The target is a secreted response regulator receiver from Salinibacter.

Target sequence: MFMLSASSSSTSASSASLLLVDDDPVMQSFVSRLLAPDYDVAVVGEAEAALERLRRHRPDAILLDLNLPETDGHALLEQLQSSDGLDEIPVMVLSGRDGSDERVTSLRLGAQDHLNKPFNPEELQERLSLLL

Starting binder sequence: SAREALLEFGMKAYELLKNAKSLEEFRREVRKLAIIYDKILALGDEKLAMKFYIYYNYAISAPKEIVREKLEELIKEVS

The two are predicted to dock like this:
Amino acid sequence: MFMLSASSSSTSASSASLLLVDDDPVMQSFVSRLLAPDYDVAVVGEAEAALERLRRHRPDAILLDLNLPETDGHALLEQLQSSDGLDEIPVMVLSGRDGSDERVTSLRLGAQDHLNKPFNPEELQERLSLLL
Amino acid sequence: SAREALLEFGMKAYELLKNAKSLEEFRREVRKLAIIYDKILALGDEKLAMKFYIYYNYAISAPKEIVREKLEELIKEVS
Repeated sequence: MFMLSASSSSTSASSASLLLVDDDPVMQSFVSRLLAPDYDVAVVGEAEAALERLRRHRPDAILLDLNLPETDGHALLEQLQSSDGLDEIPVMVLSGRDGSDERVTSLRLGAQDHLNKPFNPEELQERLSLLL
Repeated sequence: SAREALLEFGMKAYELLKNAKSLEEFRREVRKLAIIYDKILALGDEKLAMKFYIYYNYAISAPKEIVREKLEELIKEVS
């Protein structure tokens, strides 16, 4: 491929890219299917996989579930916000119904938005468009 | 059918809730039912797939009393 390929990639179907960090297969499938028509959605199930991908590709936004295996999702959020170059990526936190304290904590740690699960598809799409 | 698959989820999750020794064990077992979501999607019923998503998320994230209430509600609705 040559310069024209890169140029066509930047002018057409220029979908915002998203990174979903969530280990739940229902959430992975639901979010991917909901957002794929309009966005380029990548999915990882662990904080370390998220960091590894972020070293290679910077998404336009991160959707972060706080319930991750092996690590506290707040710790990942904190690491993103303290990392040069990664702190500019807007983060929307997704949390369960018991997450009222987690909403406040997430916003204090630098998340741009917080959404309780289960969420309305239209609400996720609307908030995501405002985030981008 | 997608309705039968959703009822299967409700019934299995309800039995898991009754038998689990802890909410964490319950949630771990409910996550194994995620394949039912794929089954409903394959049947093309987007309305029931959305309903699965809603009740599944209550099951894996809500307090036990709310989970029981939601599962009873689901079973009653789709049976």

All structures here are computed, so every effect on binding is a prediction rather than a measurement.

What does p.Tyr37Leu/p.Ile54Ser/p.Asn57Asp do to the starting binder, our first template? Tyr37, in the binder's second helix, rests on the target's Val26 and Ser29. In its third helix, Ile54 grazes target Pro118 and Asn57 lies against it. The step is predicted to be very harmful. No reliable bound arrangement emerges, so there are no new contacts to inspect. Losing an aromatic ring and placing a charge beside a nonpolar proline are both plausible costs.

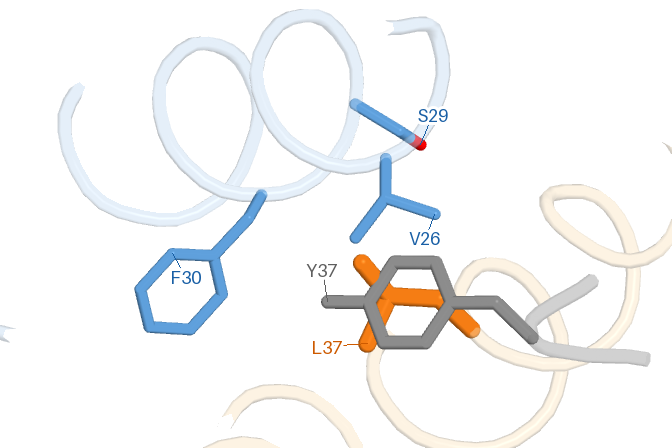
Binder substitution p.Tyr37Leu near target Val26, Ser29 and Phe30, with the old side chain in gray, the new one in orange and target residues in blue. Only one of the repeated predictions is pictured each time, with dashes for its possible hydrogen bonds; the discussion ignores those that don't recur across predictions.

How does p.Asp38Ser/p.Asn57Asp/p.Ser61Lys fare? Binder Asp38 has no lasting contact, while Asn57 and Ser61 meet the target's loops at Pro118 and Gly96. This variant comes out far behind in the prediction, again without a dependable pose. Asp57 is common to both steps, which makes it a suspect, though Lys61 might also be repelled by the target's Arg97 and Lys117.

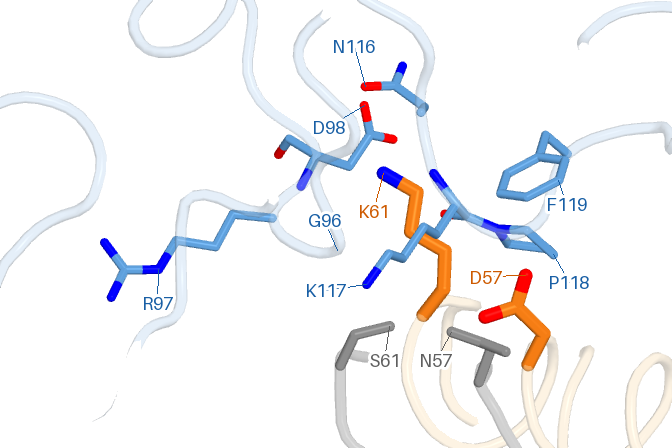
Binder substitutions p.Ser61Lys and p.Asn57Asp near target Gly96, Arg97, Lys117 and Pro118.

What about p.Arg27Asn/p.Asp38Tyr/p.Phe52Leu? The binder's Arg27 just reaches target Asp98, Asp38 has no regular partner, and Phe52 covers target Val26. Together these substitutions are predicted to destabilize the complex severely. The model cannot place the binder with confidence, leaving the cause open, although Phe52 is the only firm contact replaced.

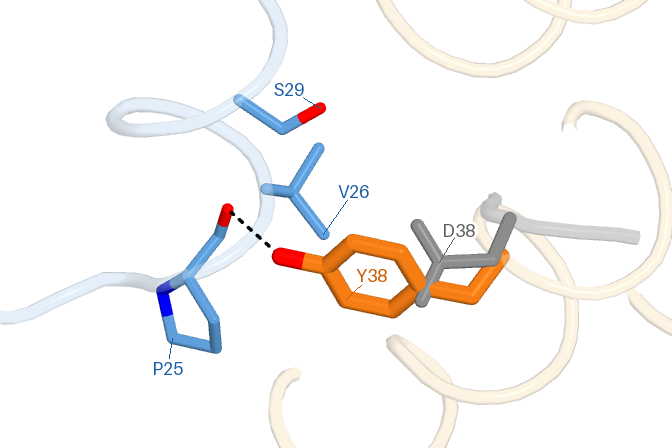
Binder substitution p.Asp38Tyr near target Pro25, Val26 and Ser29.

What happens when two rings change, in p.Tyr37Phe/p.Tyr53His? Binder Tyr37 sits on target Val26 and Ser29. Binder Tyr53 lies against the target's Met27, Phe30 and Pro118 and hydrogen-bonds to the backbone of Phe119. The prediction puts this pair far behind. Phe37 keeps the old contacts and adds target Phe30, whereas His53 retains only Met27 and Phe30. A smaller, more polar ring probably suits this greasy patch poorly.

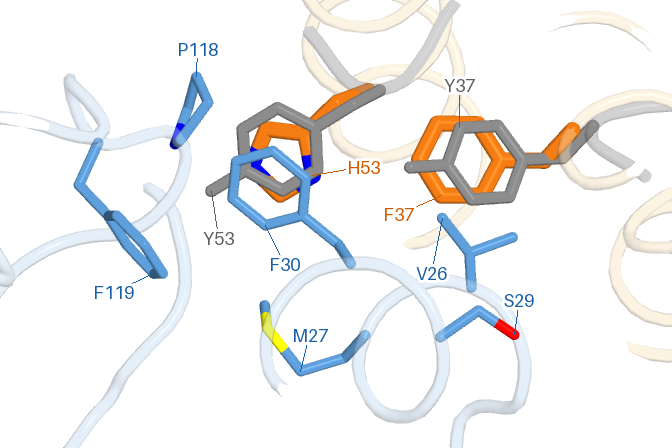
Binder substitutions p.Tyr53His and p.Tyr37Phe near target Val26, Met27, Phe30 and Phe119.

How does the interface respond to p.Arg31Lys/p.Asn57Trp? Binder Arg31 skims target Asp24, and Asn57 touches target Pro118. The step is predicted to be harmful. Lys31 stays marginal, while Trp57 lies against the target's Lys117 and Pro118 and hydrogen-bonds to the Lys117 backbone. However, binder Tyr53 loses its bond to target Phe119, suggesting that the bulky indole disturbs its neighbor.

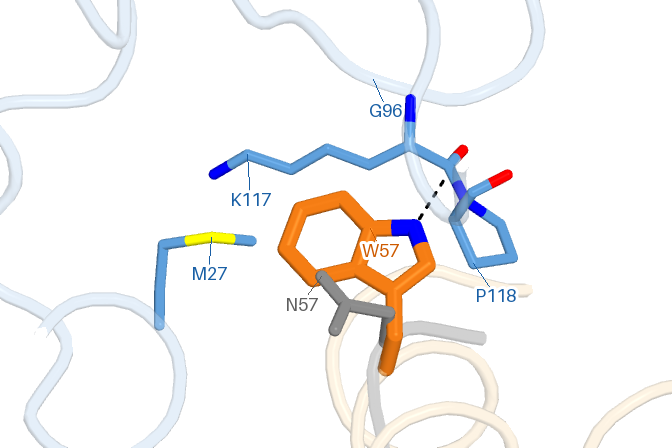
Binder substitution p.Asn57Trp near target Met27, Lys117 and Pro118.

What is the effect of p.Glu46Gln/p.Tyr58Met? In the binder's third helix, Glu46 forms a salt bridge with target Arg33, and Tyr58 leans on target Arg97 and Pro118. The pair is predicted to be harmless but no real gain, so the template stays. Gln46 gives up the bridge and Met58 only brushes Pro118, while binder Arg31 settles against target Asp24. The lost contacts seem dispensable, unless that gain offsets them.

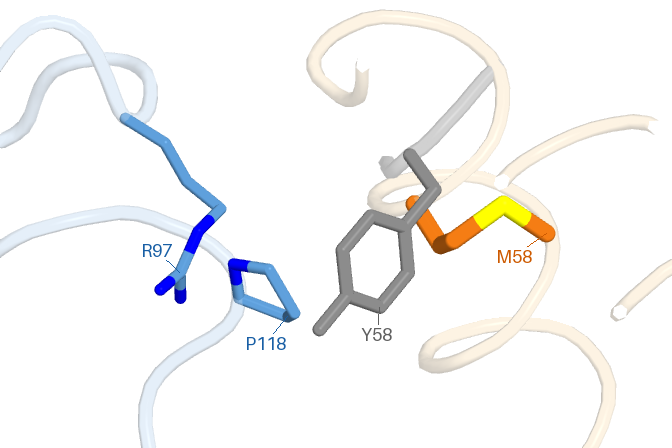
Binder substitution p.Tyr58Met near target Arg97 and Pro118.

Where does p.Arg27Lys/p.Leu43Met/p.Tyr53Phe lead? Binder Arg27 hardly touches target Asp98, and Leu43 has no steady contact. Tyr53 sits on the target's Met27, Phe30 and Pro118, bonded to the Phe119 backbone. This variant comes out ahead in the prediction and becomes the template, with all three substitutions.

Lys27 and Met43 make no lasting contact, but Phe53 nestles among the target's Met27, Phe30, Phe119 and Pro121. Binder Asn57 takes over the hydrogen bond to Phe119, Ser61 meets target Lys117, and Arg31 lies against target Asp24, though Met50 leaves target Pro121. Dropping the hydroxyl may let the ring sit better in nonpolar surroundings, but the step does not isolate that effect.

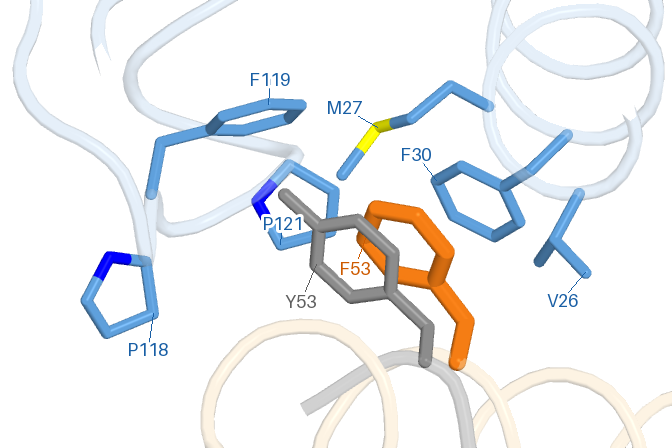
Binder substitution p.Tyr53Phe near target Met27, Phe30, Phe119 and Pro121.

What follows from p.Phe52Leu/p.Phe53Tyr on this template? Binder Phe52 covers target Val26, beside Phe53 in the patch around target Phe30. The step is predicted to destabilize the complex greatly. Leu52 loses its hold on Val26, and Tyr53 resumes its earlier contacts. Binder Asn57 loses its bond to target Phe119, and Arg31 its salt bridge to target Asp24. Leucine may lack the reach needed at 52, and the returning hydroxyl may displace Asn57.

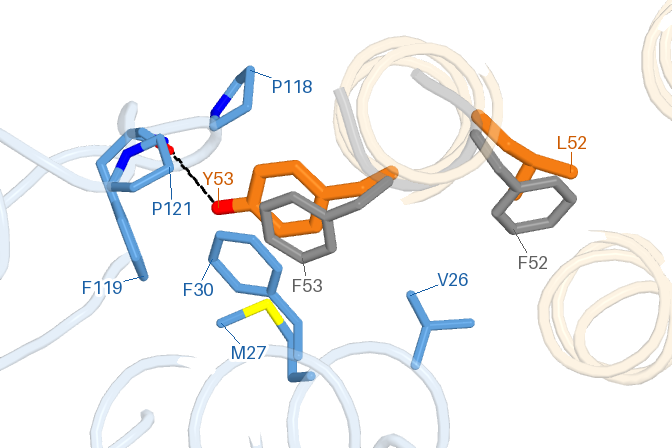
Binder substitutions p.Phe53Tyr and p.Phe52Leu near target Val26, Met27, Phe30 and Phe119.

How about p.Arg31Lys/p.Phe53Val/p.Tyr56Arg? The template's Arg31 forms salt bridges with target Asp23 and Asp24, and Phe53 fills the nonpolar patch. Its Tyr56 hydrogen-bonds to target Asp24 and lies over that residue and Val26. In the prediction, the variant falls far behind. Arg56 gains a salt bridge to Asp24, but Lys31 disengages and Val53 reaches only target Phe30. The new charge pair apparently cannot repay those losses.

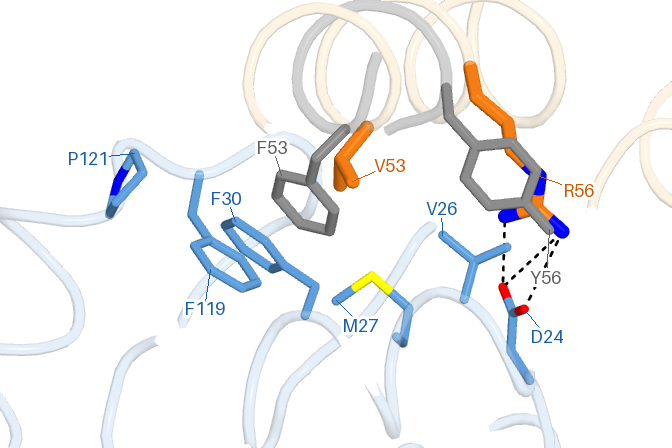
Binder substitutions p.Phe53Val and p.Tyr56Arg near target Asp24, Val26, Met27 and Phe30.

What does p.Ala34His/p.Phe53Trp/p.Tyr58Leu bring? Binder Ala34 grazes target Pro25 and Val26, Phe53 occupies the patch around target Phe30, and Tyr58 touches target Pro118. These substitutions are predicted to be strongly harmful. Yet His34 meets Pro25, Trp53 keeps the phenylalanine's partners, and Leu58 stays on Pro118. Binder Asn57 does lose its bond to target Phe119, but the contacts hardly explain so large a drop.

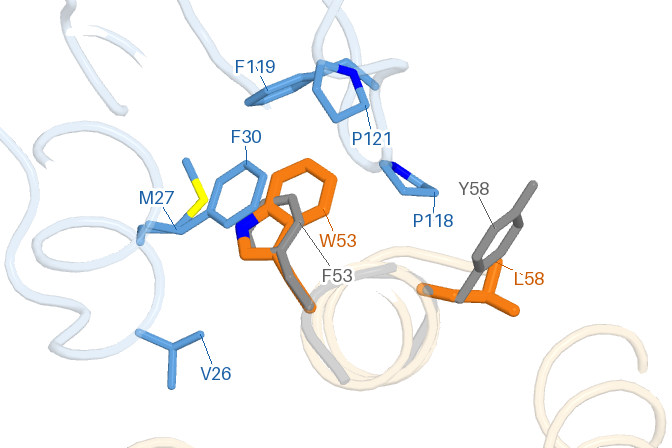
Binder substitutions p.Phe53Trp and p.Tyr58Leu near target Met27, Phe30, Pro118 and Phe119.

What do the beta-branched side chains of p.Met50Val/p.Asn57Thr do? Binder Met50 rests on target Phe30, while Asn57 touches target Met27 and Pro118 and bonds to the Phe119 backbone. The pair is predicted to stabilize the complex, and both substitutions enter the template.

Val50 keeps Phe30, and Thr57 lies against target Lys117 and Pro118 without that hydrogen bond. Binder Tyr37 gains target Phe30, Ile54 gains Pro118 and Pro63 gains Asp98, while Arg31 and Ser61 lose some packing. Compact side chains may let the surrounding surfaces close together.

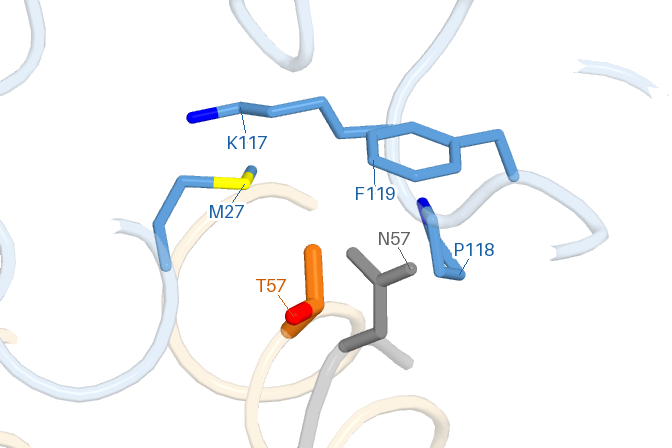
Binder substitution p.Asn57Thr near target Met27, Lys117, Pro118 and Phe119.

How does p.Ile54Trp/p.Tyr58Val compare with the updated template? Binder Ile54 and Tyr58, one helical turn apart, both touch target Pro118. The variant comes out behind in the prediction. Both new residues keep that contact and Trp54 adds target Phe119, but binder Pro63 leaves target Asp98. Moving the bulk along the helix may tilt the binder away from that loop.

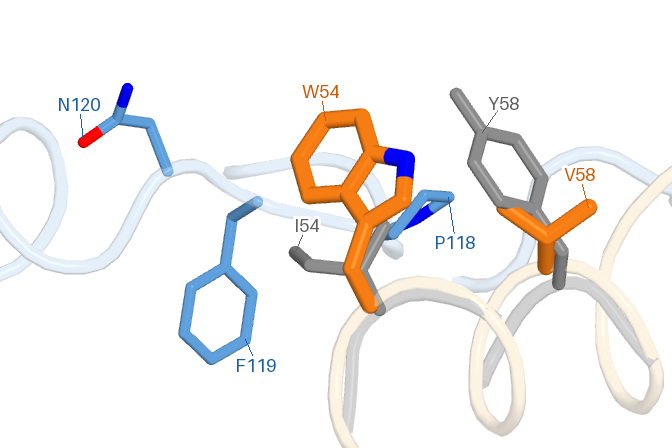
Binder substitutions p.Ile54Trp and p.Tyr58Val near target Pro118, Phe119 and Asn120.

What comes of p.Phe53Val/p.Tyr56His/p.Ser61Tyr? Binder Phe53 now contacts the target's Met27, Phe30 and Phe119, Tyr56 holds target Asp24 and Val26, and Ser61 skims the target's loops around Gly96 and Lys117. The combination is predicted to be harmful.

Tyr61 reaches target Asn67, Gly96 and Lys117, hydrogen-bonding to the last. But Val53 touches only target Val26 and Phe30, and His56 lets go of Asp24. Binder Lys27, which forms a salt bridge with target Asp98 in this template, loses it too. Gains at the edge seem unable to replace central contacts.

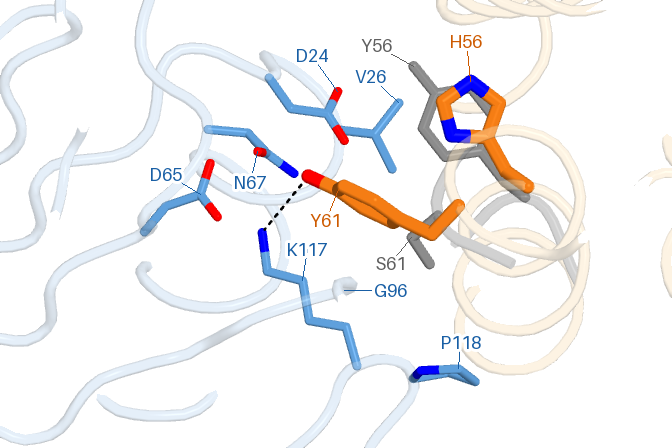
Binder substitutions p.Ser61Tyr and p.Tyr56His near target Asp24, Val26, Asn67, Gly96 and Lys117.

What is the result of p.Tyr37Leu/p.Tyr58Phe/p.Leu74Ile? Binder Tyr37 spans target Val26, Ser29 and Phe30, Tyr58 touches target Pro118, and Leu74, in the fourth helix, has no regular partner. The modeled complex is heavily destabilized. Phe58 keeps its contact and Ile74 still has none, but Leu37 misses Ser29. Despite gains elsewhere, binder Lys27, Ile54 and Thr57 lose target Asp98, Pro118 and Lys117, respectively. The smaller side chain at 37 may shift how the binder sits.

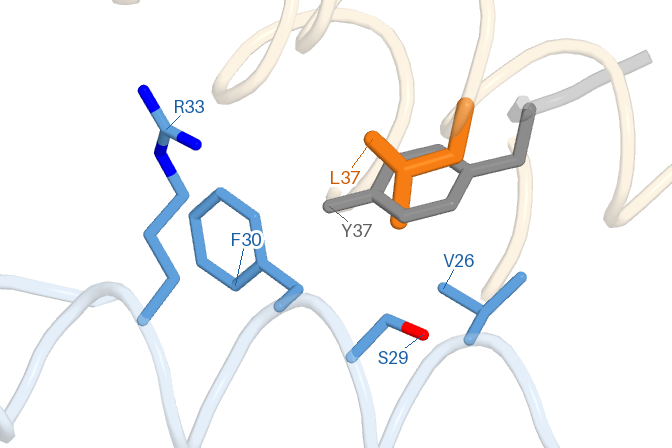
Binder substitution p.Tyr37Leu near target Val26, Ser29, Phe30 and Arg33.

And p.Val50Met/p.Phe53Tyr/p.Thr57Met? Binder Val50 and Phe53 share target Phe30, with Phe53 also on Met27 and Phe119, while Thr57 meets target Lys117 and Pro118. The prediction leaves this variant behind the template. Met50 adds target Pro121, Tyr53 bonds to the Phe119 backbone but leaves Met27, and Met57 trades Lys117 for target Val26 and Met27. Binder Ile54 comes off Pro118, hinting that the larger side chains crowd the interface.

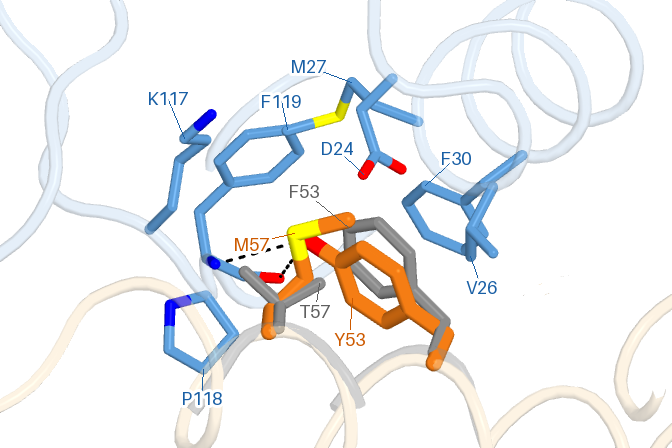
Binder substitutions p.Phe53Tyr and p.Thr57Met near target Val26, Met27, Phe30, Pro118 and Phe119.

How does p.Tyr37Leu/p.Leu41Trp/p.Pro63Lys play out? Binder Tyr37 lies across target Val26, Ser29 and Phe30, Leu41 touches target Arg33, and Pro63, in a loop, meets target Asp98. The step is predicted to do substantial harm. Trp41 adds Phe30, but Leu37 only grazes the tyrosine's partners. Lys63 finds no steady contact despite its opposite charge to Asp98, and binder Lys27 loses its bridge there. Leucine again looks like a poor replacement for the broad ring at 37.

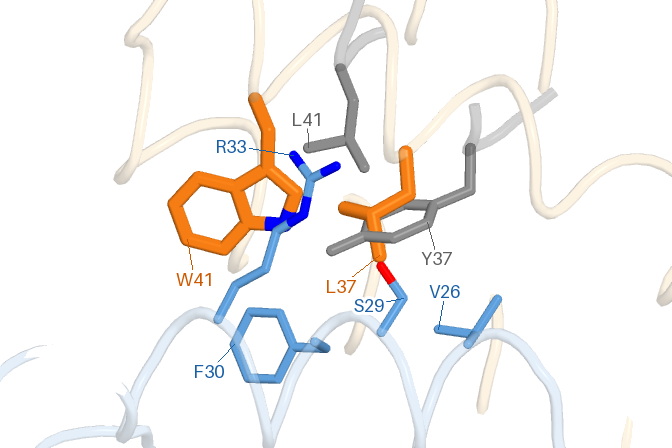
Binder substitutions p.Tyr37Leu and p.Leu41Trp near target Val26, Ser29, Phe30 and Arg33.

What changes with p.Phe53Ile/p.Ala62His? Binder Phe53 lies among the target's Met27, Phe30 and Phe119, and the loop residue Ala62 just brushes target Asp98. This pair comes out far behind in the prediction. His62 hydrogen-bonds to the backbone of target Gly96, but Ile53 keeps only Phe30. Binder Val50 loses Phe30, and Lys27 and Pro63 both lose Asp98. Like valine, isoleucine is hydrophobic but probably cannot span the patch.

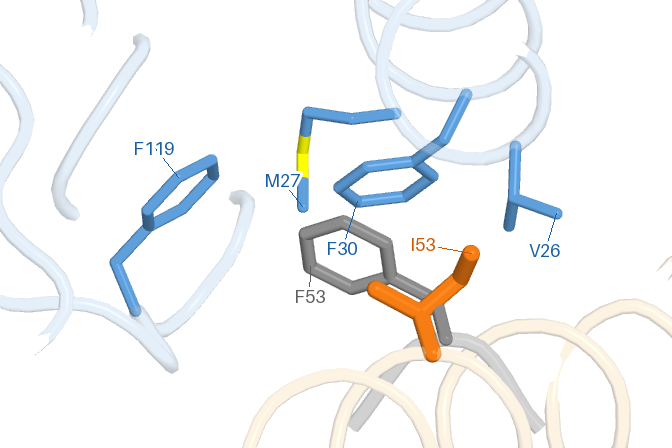
Binder substitution p.Phe53Ile near target Val26, Met27, Phe30 and Phe119.

The best design overall is therefore the template carrying p.Arg27Lys/p.Leu43Met/p.Met50Val/p.Tyr53Phe/p.Asn57Thr. It comes out far ahead of the start in the prediction, with a confidently modeled interface.

Final binder sequence: SAREALLEFGMKAYELLKNAKSLEEFKREVRKLAIIYDKILAMGDEKLAVKFFIYYTYAISAPKEIVREKLEELIKEVS

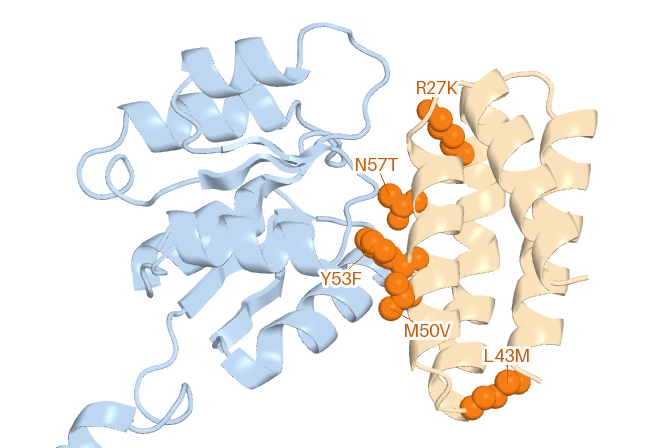
The whole final complex, with the target in pale blue, the binder in pale orange and side chains that differ from the start as orange spheres.

What does this target want from a binder? The predictions favor phenylalanine at binder position 53, against the target's Met27, Phe30 and Phe119, flanked by compact Val50 on target Phe30 and Thr57 on target Lys117 and Pro118. They also favor keeping the binder's aromatic Tyr37, Phe52 and Tyr56 around target Val26, with Ile54 against target Pro118. Binder Leu41, Tyr58 and Pro63 add packing at the rim. Around this core, positive binder residues meet the target's acidic loops: Arg31 pairs with Asp23 and Asp24, and Lys27 with Asp98.

The predictions disfavor designs that put leucine at binder position 37 or 52, lysine at 31, aspartate or a large side chain at 57, or any of the tested alternatives to phenylalanine at 53. Because substitutions always came in groups, these preferences are inferences. Across the steps, a close nonpolar fit at the center appears to matter more than an extra hydrogen bond or salt bridge.